A nanobody interface on the loops of a RidA family protein

A phenylalanine set in a loop is the most distinctive residue of this site, offering an aromatic ring among glycines and small polar side chains. It belongs to the target, a RidA family protein from Gammaproteobacteria, against which a nanobody was varied by script. All structures and binding effects described here are predictions, not experimental findings.

Target sequence: MSKEIIGETSLGLPFSPAVSAGGFIFLSGQMAFGSDNKLRDGDITIQTRQVLDNIKSILAGIGLGMDAIVKNTVWLTDVEDFPAFNQAYALYFPESPPARSTVRSDLMLSGARIEIEALAIKL

Starting nanobody: QVQLAESGGGLVQAGGSLRLSCAASGRTFGAFSIGWFRQAPGKERDFVAGINAMNGIIYYADSVKGRFTITRDNYKNTLYLQMDSLKPEDTAVYYCKGLGYYYDSSETYEVWGQGTLVTVSS

A model of the two together, with the target as the first chain:
């Protein structure tokens, strides 16, 4: 079984943006980095949109859409953000939404409200 | 601690080219993002170009797209900014910035280089 690295890696990090293996695409957890290479200042709605747009961009780079996602794992830093997160999230999965885990957790980067790890299939 | 050092600035005529370097040294670290910002006299520090390690995307400010190219040398731990078709409006102090963590700690860091001046004469 071969493993294919997808995307460029930054200096010194021991992980890849995505890895293809066995018909699956395993994405690293994404946070709300914007096009200015900064973590977006903003509420959970702004950060959720940015995270899902980043996931969409990674998948588009290998010819896949958001409908290829079969599982998302979501970490939220504040349980009170759950309703607004859900509302923004739902717009990206209007039909046949992927399996999902959603939990409260601290995140490794200050100011981040959300991180999403996606698993997709190449079918 | 991690240190970033810029080099390659100078005086160049409009239409010319320069290549900036940002060398990382010091404590072993990982970067979520690394990139270039610039500050013109009397203005705020603006984003120029950068790499995000989590999504693998290279970003460029609209004002430099097609003229500037960010690259890196895996062996030298160095980030480069190739600046072509330079304009007087590109005159600024250029800063390298890194955001990440140290491998031997739970601390995150945000570090800026000292800056390198680029002057583009008309």
């Amino acid at each position: 079984m071969s493993k294919e690295i997808i995307g460029e890696t930054s200096l010194g990090l021991p992980f890849s943006p995505a890895v293809s293996a066995g018909g699956f695409i395993f994405l690293s957890g994404q946070m709300a980095f914007g096009s200015d290479n900064k973590l977006r200042d903003g509420d959970i709605t702004i950060q959720t949109r940015q995270v899902l747009d980043n996931i969409k961009s990674i998948l588009a780079g290998i010819g896949l859409g958001m409908d290829a996602i079969v599982k998302n794992t979501v970490w939220l830093t504040d349980v009170e953000d759950f309703p607004a997160f859900n509302q923004a999230y739902a717009l990206y999965f209007p039909e046949s939404p992927p399996a999902r885990s959603t939990v409260r957790s601290d995140l490794m980067l200050s100011g981040a409200r959300i991180e999403i790890e996606a698993l997709a299939i190449k079918l | 601690q991690v240190q970033l050092a810029e080099s390659g600035g100078g005086l160049v005529q409009a239409g010319g080219s320069l290549r900036l370097s940002c060398a990382a040294s010091g404590r072993t670290f990982g970067a979520f993002s690394i990139g270039w910002f610039r500050q013109a006299p009397g203005k705020e520090r603006d984003f120029v170009a950068g790499i995000n390690a989590m999504n693998g995307i290279i970003y460029y400010a609209d004002s430099v797209k097609g003229r500037f190219t960010i690259t890196r040398d895996n062996y030298k731990n160095t980030l480069y900014l190739q600046m072509d078709s330079l304009k007087p409006e590109d005159t600024a102090v250029y800063y390298c910035k890194g955001l990440g963590y140290y491998y031997d700690s739970s601390e995150t860091y945000e570090v800026w280089g000292q800056g390198t001046l680029v002057t583009v004469s008309s």

Residues are numbered sequentially along each chain, without an antibody numbering scheme. In the starting model, the nanobody's CDRs and framework met two main stretches of the target, T9 to F15 and Q30 to K38, the latter carrying the phenylalanine, F33. Every change was made in the nanobody, on the best design so far.

The first design was N52F+Y59N. In CDR2, N52 had rested on target F33, and Y59 on target G34, S35 and N37. Compared with the starting nanobody, its predicted binding was far worse. No reliable pose emerged. Crowding at position 52 and loss of the ring at 59 were both plausible causes.

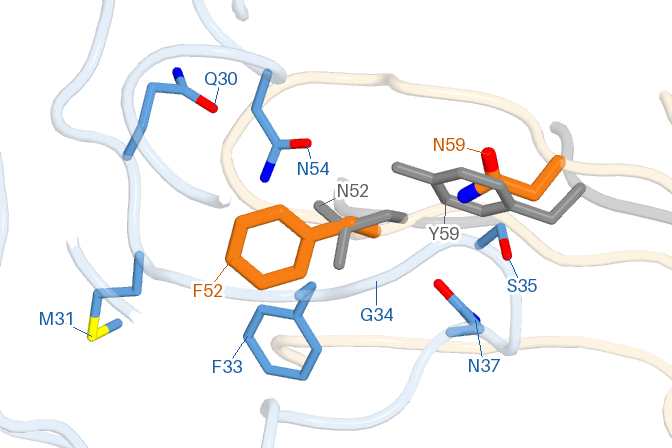
N52F+Y59N near target F33, G34, S35 and N37, with old side chains in gray, new ones in orange and target residues in blue. Throughout, dashed lines are the polar contacts of just the one model drawn; the text goes by what most predictions agree on, which may be fewer bonds.

S33L replaced a CDR1 serine that only grazed target N37. Predicted binding went down. The leucine reached target F33 and N37, but binder F32, M54 and Y59 lost their respective contacts with target L109, M31 and G34. The added bulk may have unsettled its neighbours.

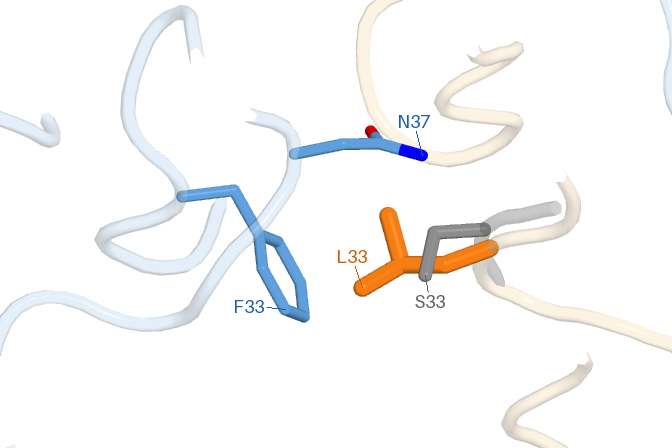
S33L beside target F33 and N37.

L99K altered a CDR3 leucine lying against target F33 and L109. The prediction was a much worse binder, which could not be placed with confidence. A charged amine is probably costly to bury between these nonpolar side chains.

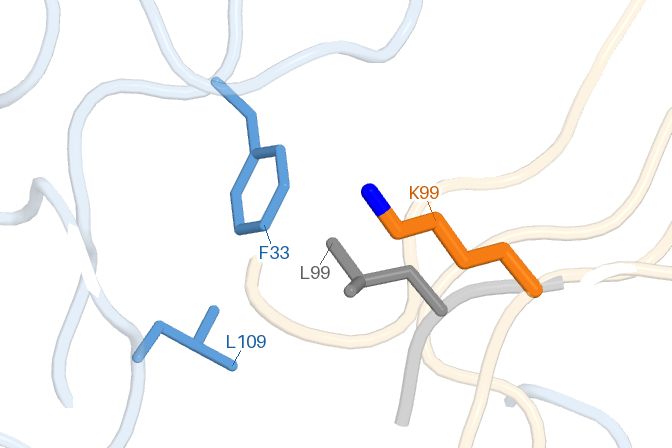
L99K with target F33 and L109.

L99Y exchanged the same leucine, on target F33 and L109, for an aromatic residue. Against the best design so far, its modelled binding was judged worse. Tyrosine kept both partners, and new contacts appeared elsewhere, but binder M54 left target M31 and binder R72 lost its hydrogen bond to the target S10 backbone. The larger ring apparently fitted at some cost to the surrounding interface.

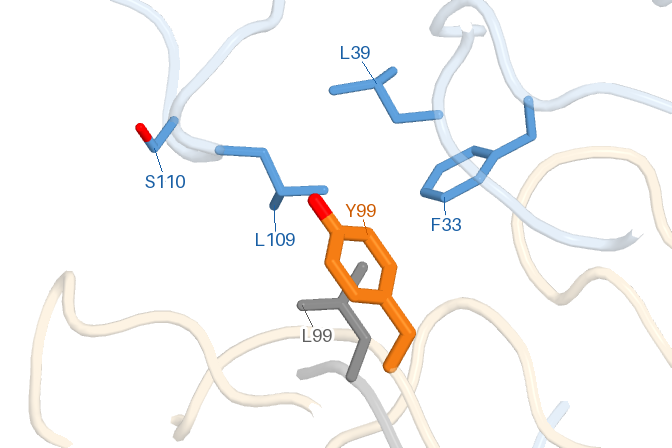
L99Y among target F33, L39, L109 and S110.

N52T+Y103F changed the asparagine on target F33 along with a CDR3 tyrosine that lay on target P14 and hydrogen-bonded to the backbone of target G12. Computed binding fell steeply, and the pose became uncertain. Phenylalanine lacks the hydroxyl for that bond, while threonine branches close to the backbone, so either change could have been responsible.

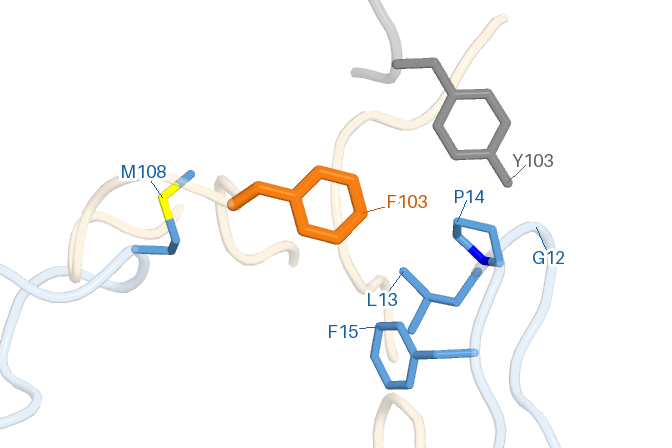
Y103F, laid onto the earlier design's pose, near target G12, L13 and P14.

F32E+L99T replaced two hydrophobic residues: F32 of CDR1, which touched target L13 and L109, and L99, which touched target F33 and L109. The result was a far worse predicted binder with no dependable pose. Adding charge and polarity presumably suited this nonpolar surface poorly, though the two effects could not be separated.

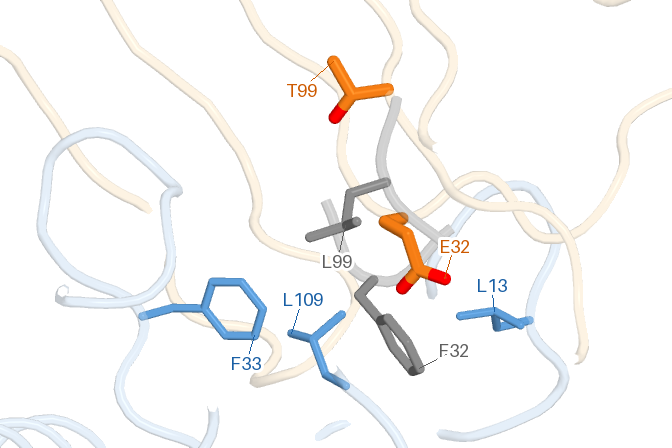
F32E+L99T with target L13, F33 and L109.

F29H changed a CDR1 residue in only marginal contact with target L11 and G12. Set against the best design so far, its binding was predicted to be far worse. No convincing complex was obtained. The contacts did not explain this, although the phenylalanine may support the shape of CDR1 itself.

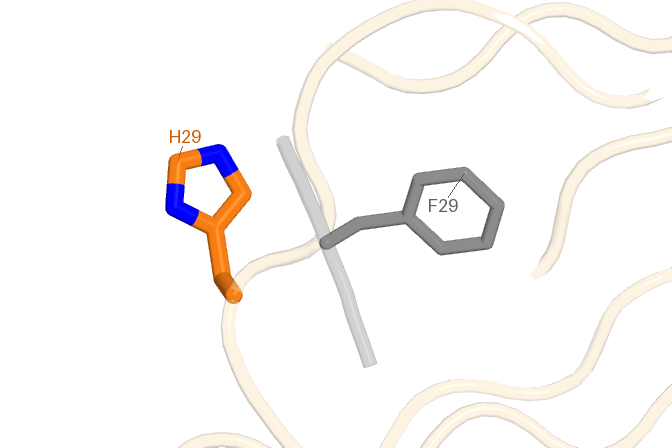
F29H, laid onto the earlier design's pose, with no target residue near enough to draw.

M54Q replaced a CDR2 methionine that nestled against target F15, M31 and F33 while its backbone bonded to target Q30. Expected binding stayed about level, and the change was not kept. Glutamine retained the backbone bond, lay against target Q30 and M31, and hydrogen-bonded to the backbone of target G29 and M31. These polar contacts may have offset the lost packing on the aromatic rings.

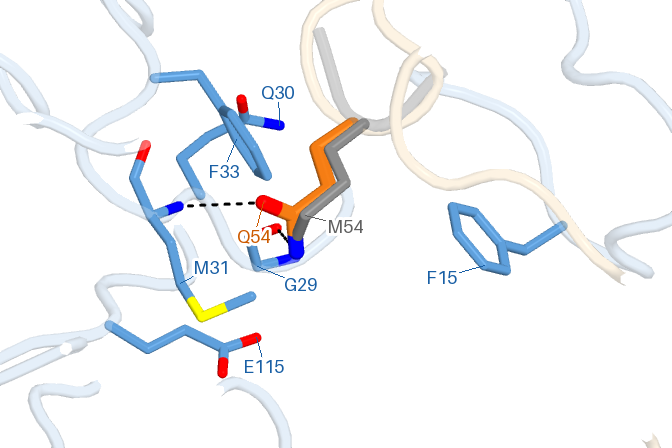
M54Q among target F15, G29, Q30, M31 and F33.

Y101F removed the hydroxyl from a CDR3 tyrosine resting on target L13. This gave a better predicted binder, which became the best design so far. The ring stayed on L13, and binder N74 gained contact with target S10, although hydrogen bonds to the backbone of target T9 and L11 were lost. A wholly nonpolar ring was probably the better partner for leucine.

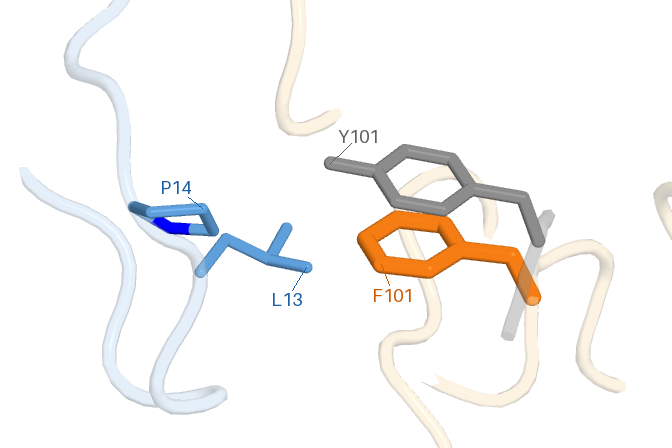
Y101F beside target L13 and P14.

N52Q+F101Y restored that hydroxyl to the ring on target L13 and lengthened N52, which now hydrogen-bonded to target N37 besides touching F33. Relative to the Y101F design, its computed binding was far worse. Glutamine kept both partners and added a bond to the target G34 backbone, but the tyrosine made no steady contact, and binder I51 and Y59 lost their hold on target N37. The reversal probably explained part of the decline, and the longer amide may have added to it.

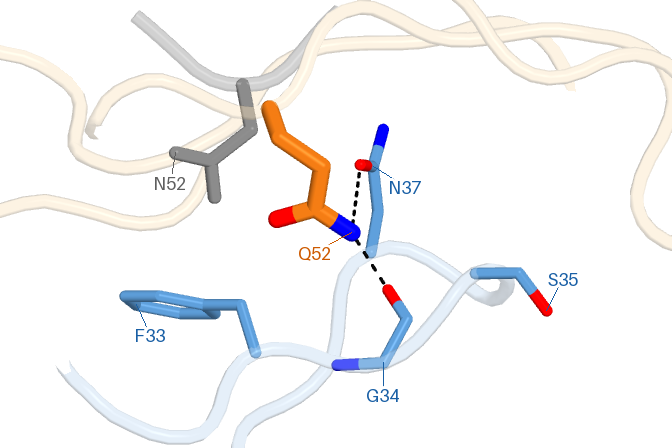
N52Q with target F33, G34, S35 and N37.

N55V+Y59H changed two CDR2 residues, the first touching I58 in a target helix and the second spanning target G34, S35 and N37. Predicted binding dropped sharply. Valine met target N54 instead, while histidine kept only target S35, adding a hydrogen bond to its backbone. New contacts with target S10 and L11 apparently could not make up for the lost packing, and neither change was tested alone.

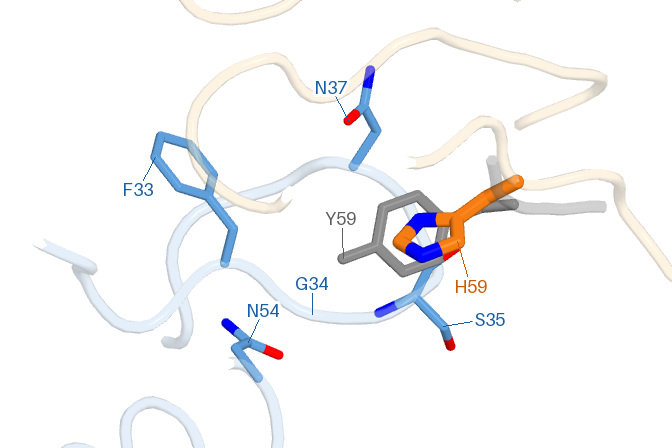
Y59H near target G34, S35, N37 and N54.

I51L altered a CDR2 residue whose backbone hydrogen-bonded to target N37. The model indicated a worse binder. Leucine kept that bond and reached target E8, and the bonds to target T9 and L11 returned. However, binder Y59 parted from target N37 and binder N74 from target S10, losses that may have outweighed the gains.

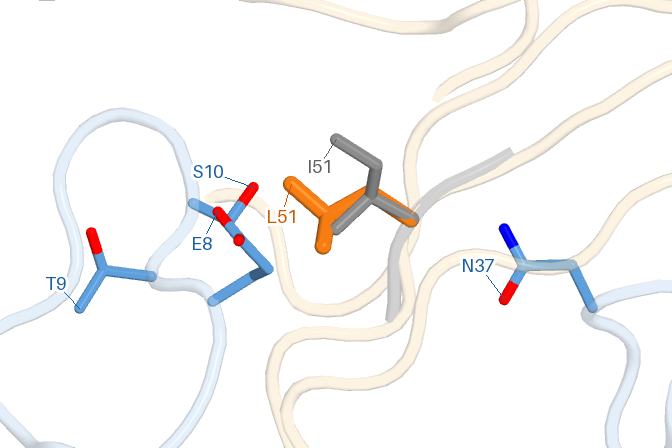
I51L with target E8, T9, S10 and N37.

S33V+F101V replaced the serine, by now hydrogen-bonded to both the backbone and side chain of target N37, and the ring on target L13. Its predicted binding was judged about equal to that of the best design so far, and it was not adopted. Binder V33 lay against target F33 and N37, whereas V101 scarcely reached L13. Binder N52 lost its contacts, but F32 and L99 gained packing on target L13 and L109 respectively, perhaps balancing the losses.

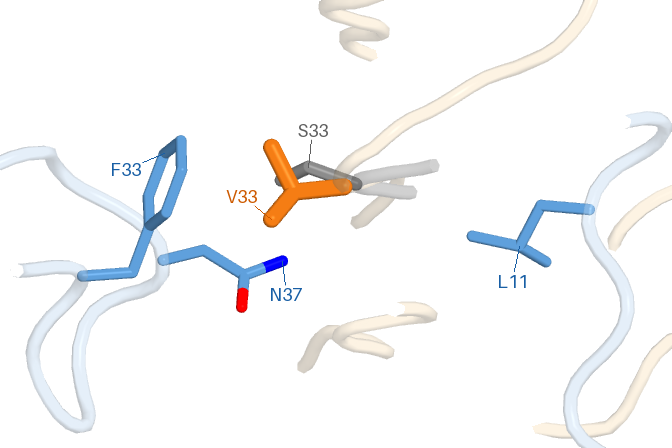
S33V near target L11, F33 and N37.

I34S changed a CDR1 residue whose only steady contact at this stage was a hydrogen bond from its backbone to target N37. Modelled binding went down greatly, leaving no trustworthy pose. Serine could make the same bond, so the isoleucine side chain more likely mattered for supporting the nanobody's own structure.

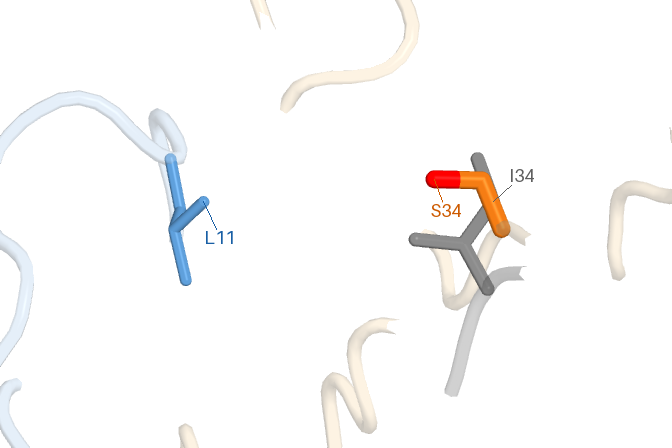
I34S near target L11.

F32I put a branched aliphatic side chain in place of a ring that now touched target F15 and L109. The outcome was a better predicted binder, and the change was carried forward with Y101F. Isoleucine kept target L109 and traded target F15 for F33. Its shape probably fitted the F33 and L109 patch better while preserving nonpolar character.

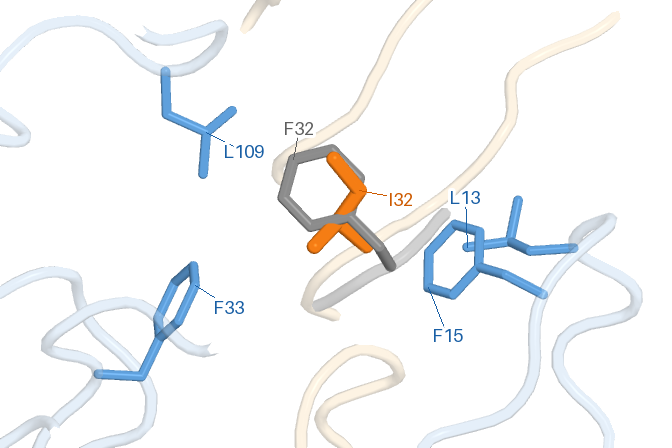
F32I among target L13, F15, F33 and L109.

I51L+A53G changed two CDR2 residues. I51 now lay against target T9 and L11 with its backbone bonded to target N37, and A53 touched target L11 and F15. Compared with the best design so far, its binding was predicted to be better, and both changes were kept. Leucine shifted to target E8 and S10 and retained the N37 bond, while glycine made only glancing contacts. Binder A31 and G56 gained backbone hydrogen bonds to target S10 and E8 respectively, and binder I58 also met E8. Removing the methyl group may have let this target loop settle against CDR2. Since I51L alone had been unfavourable, glycine probably contributed, but that earlier design also lacked F32I.

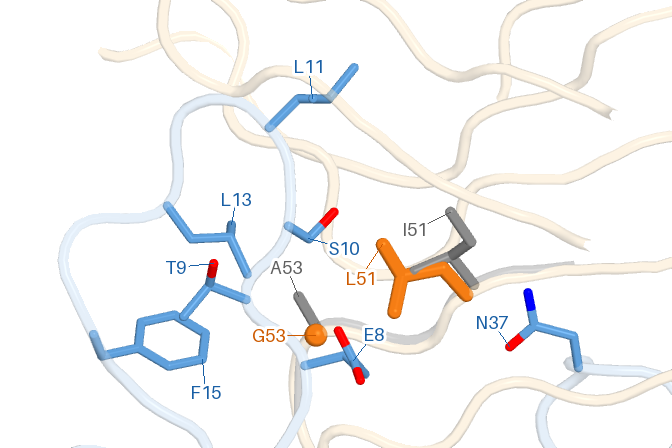
I51L+A53G with target E8, T9, S10, L11, F15 and N37.

The best design overall was F32I+I51L+A53G+Y101F, which had a confidently modelled interface and was predicted to bind far better than the starting nanobody.

Final sequence: QVQLAESGGGLVQAGGSLRLSCAASGRTFGAISIGWFRQAPGKERDFVAGLNGMNGIIYYADSVKGRFTITRDNYKNTLYLQMDSLKPEDTAVYYCKGLGFYYDSSETYEVWGQGTLVTVSS

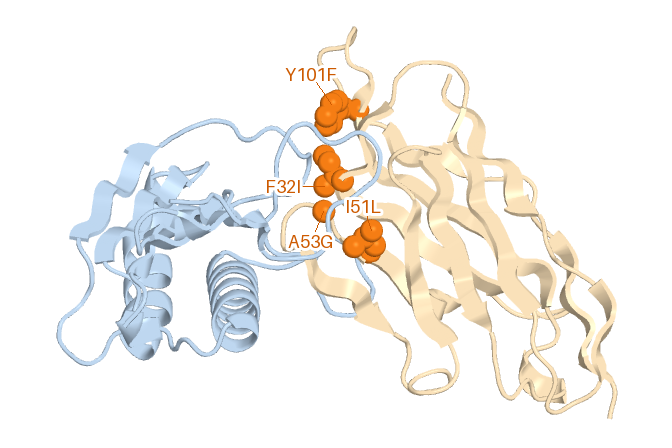
The final complex, with the target in pale blue, the nanobody in pale orange and the side chains that differ from the start as orange spheres.

Taken together, the predictions favoured aliphatic side chains near target F33 and L109, with isoleucine at binder position 32 and leucine at 99. At target L13 and P14 they preferred phenylalanine to tyrosine at binder position 101, beside a retained Y103 bonded to the target G12 backbone. Target N37 was the polar centre, hydrogen-bonded to binder S33 and N52 and to the backbone of I34 and L51, with Y59 lying alongside. Along target E8 to L11, the favoured arrangement paired binder L51 with G53 and made several backbone hydrogen bonds. Binder position 54 accepted either methionine or glutamine.

The predictions argued against lysine or tyrosine at binder position 99, leucine at 33, and making 32 and 99 polar together. They also disfavoured the polar replacements of binder F29 and I34, although those side chains made little contact with the target. Every design that altered binder N52, N55, Y59 or Y103 fared much worse in the model, so retaining them is the cautious choice, bearing in mind that none was changed on its own.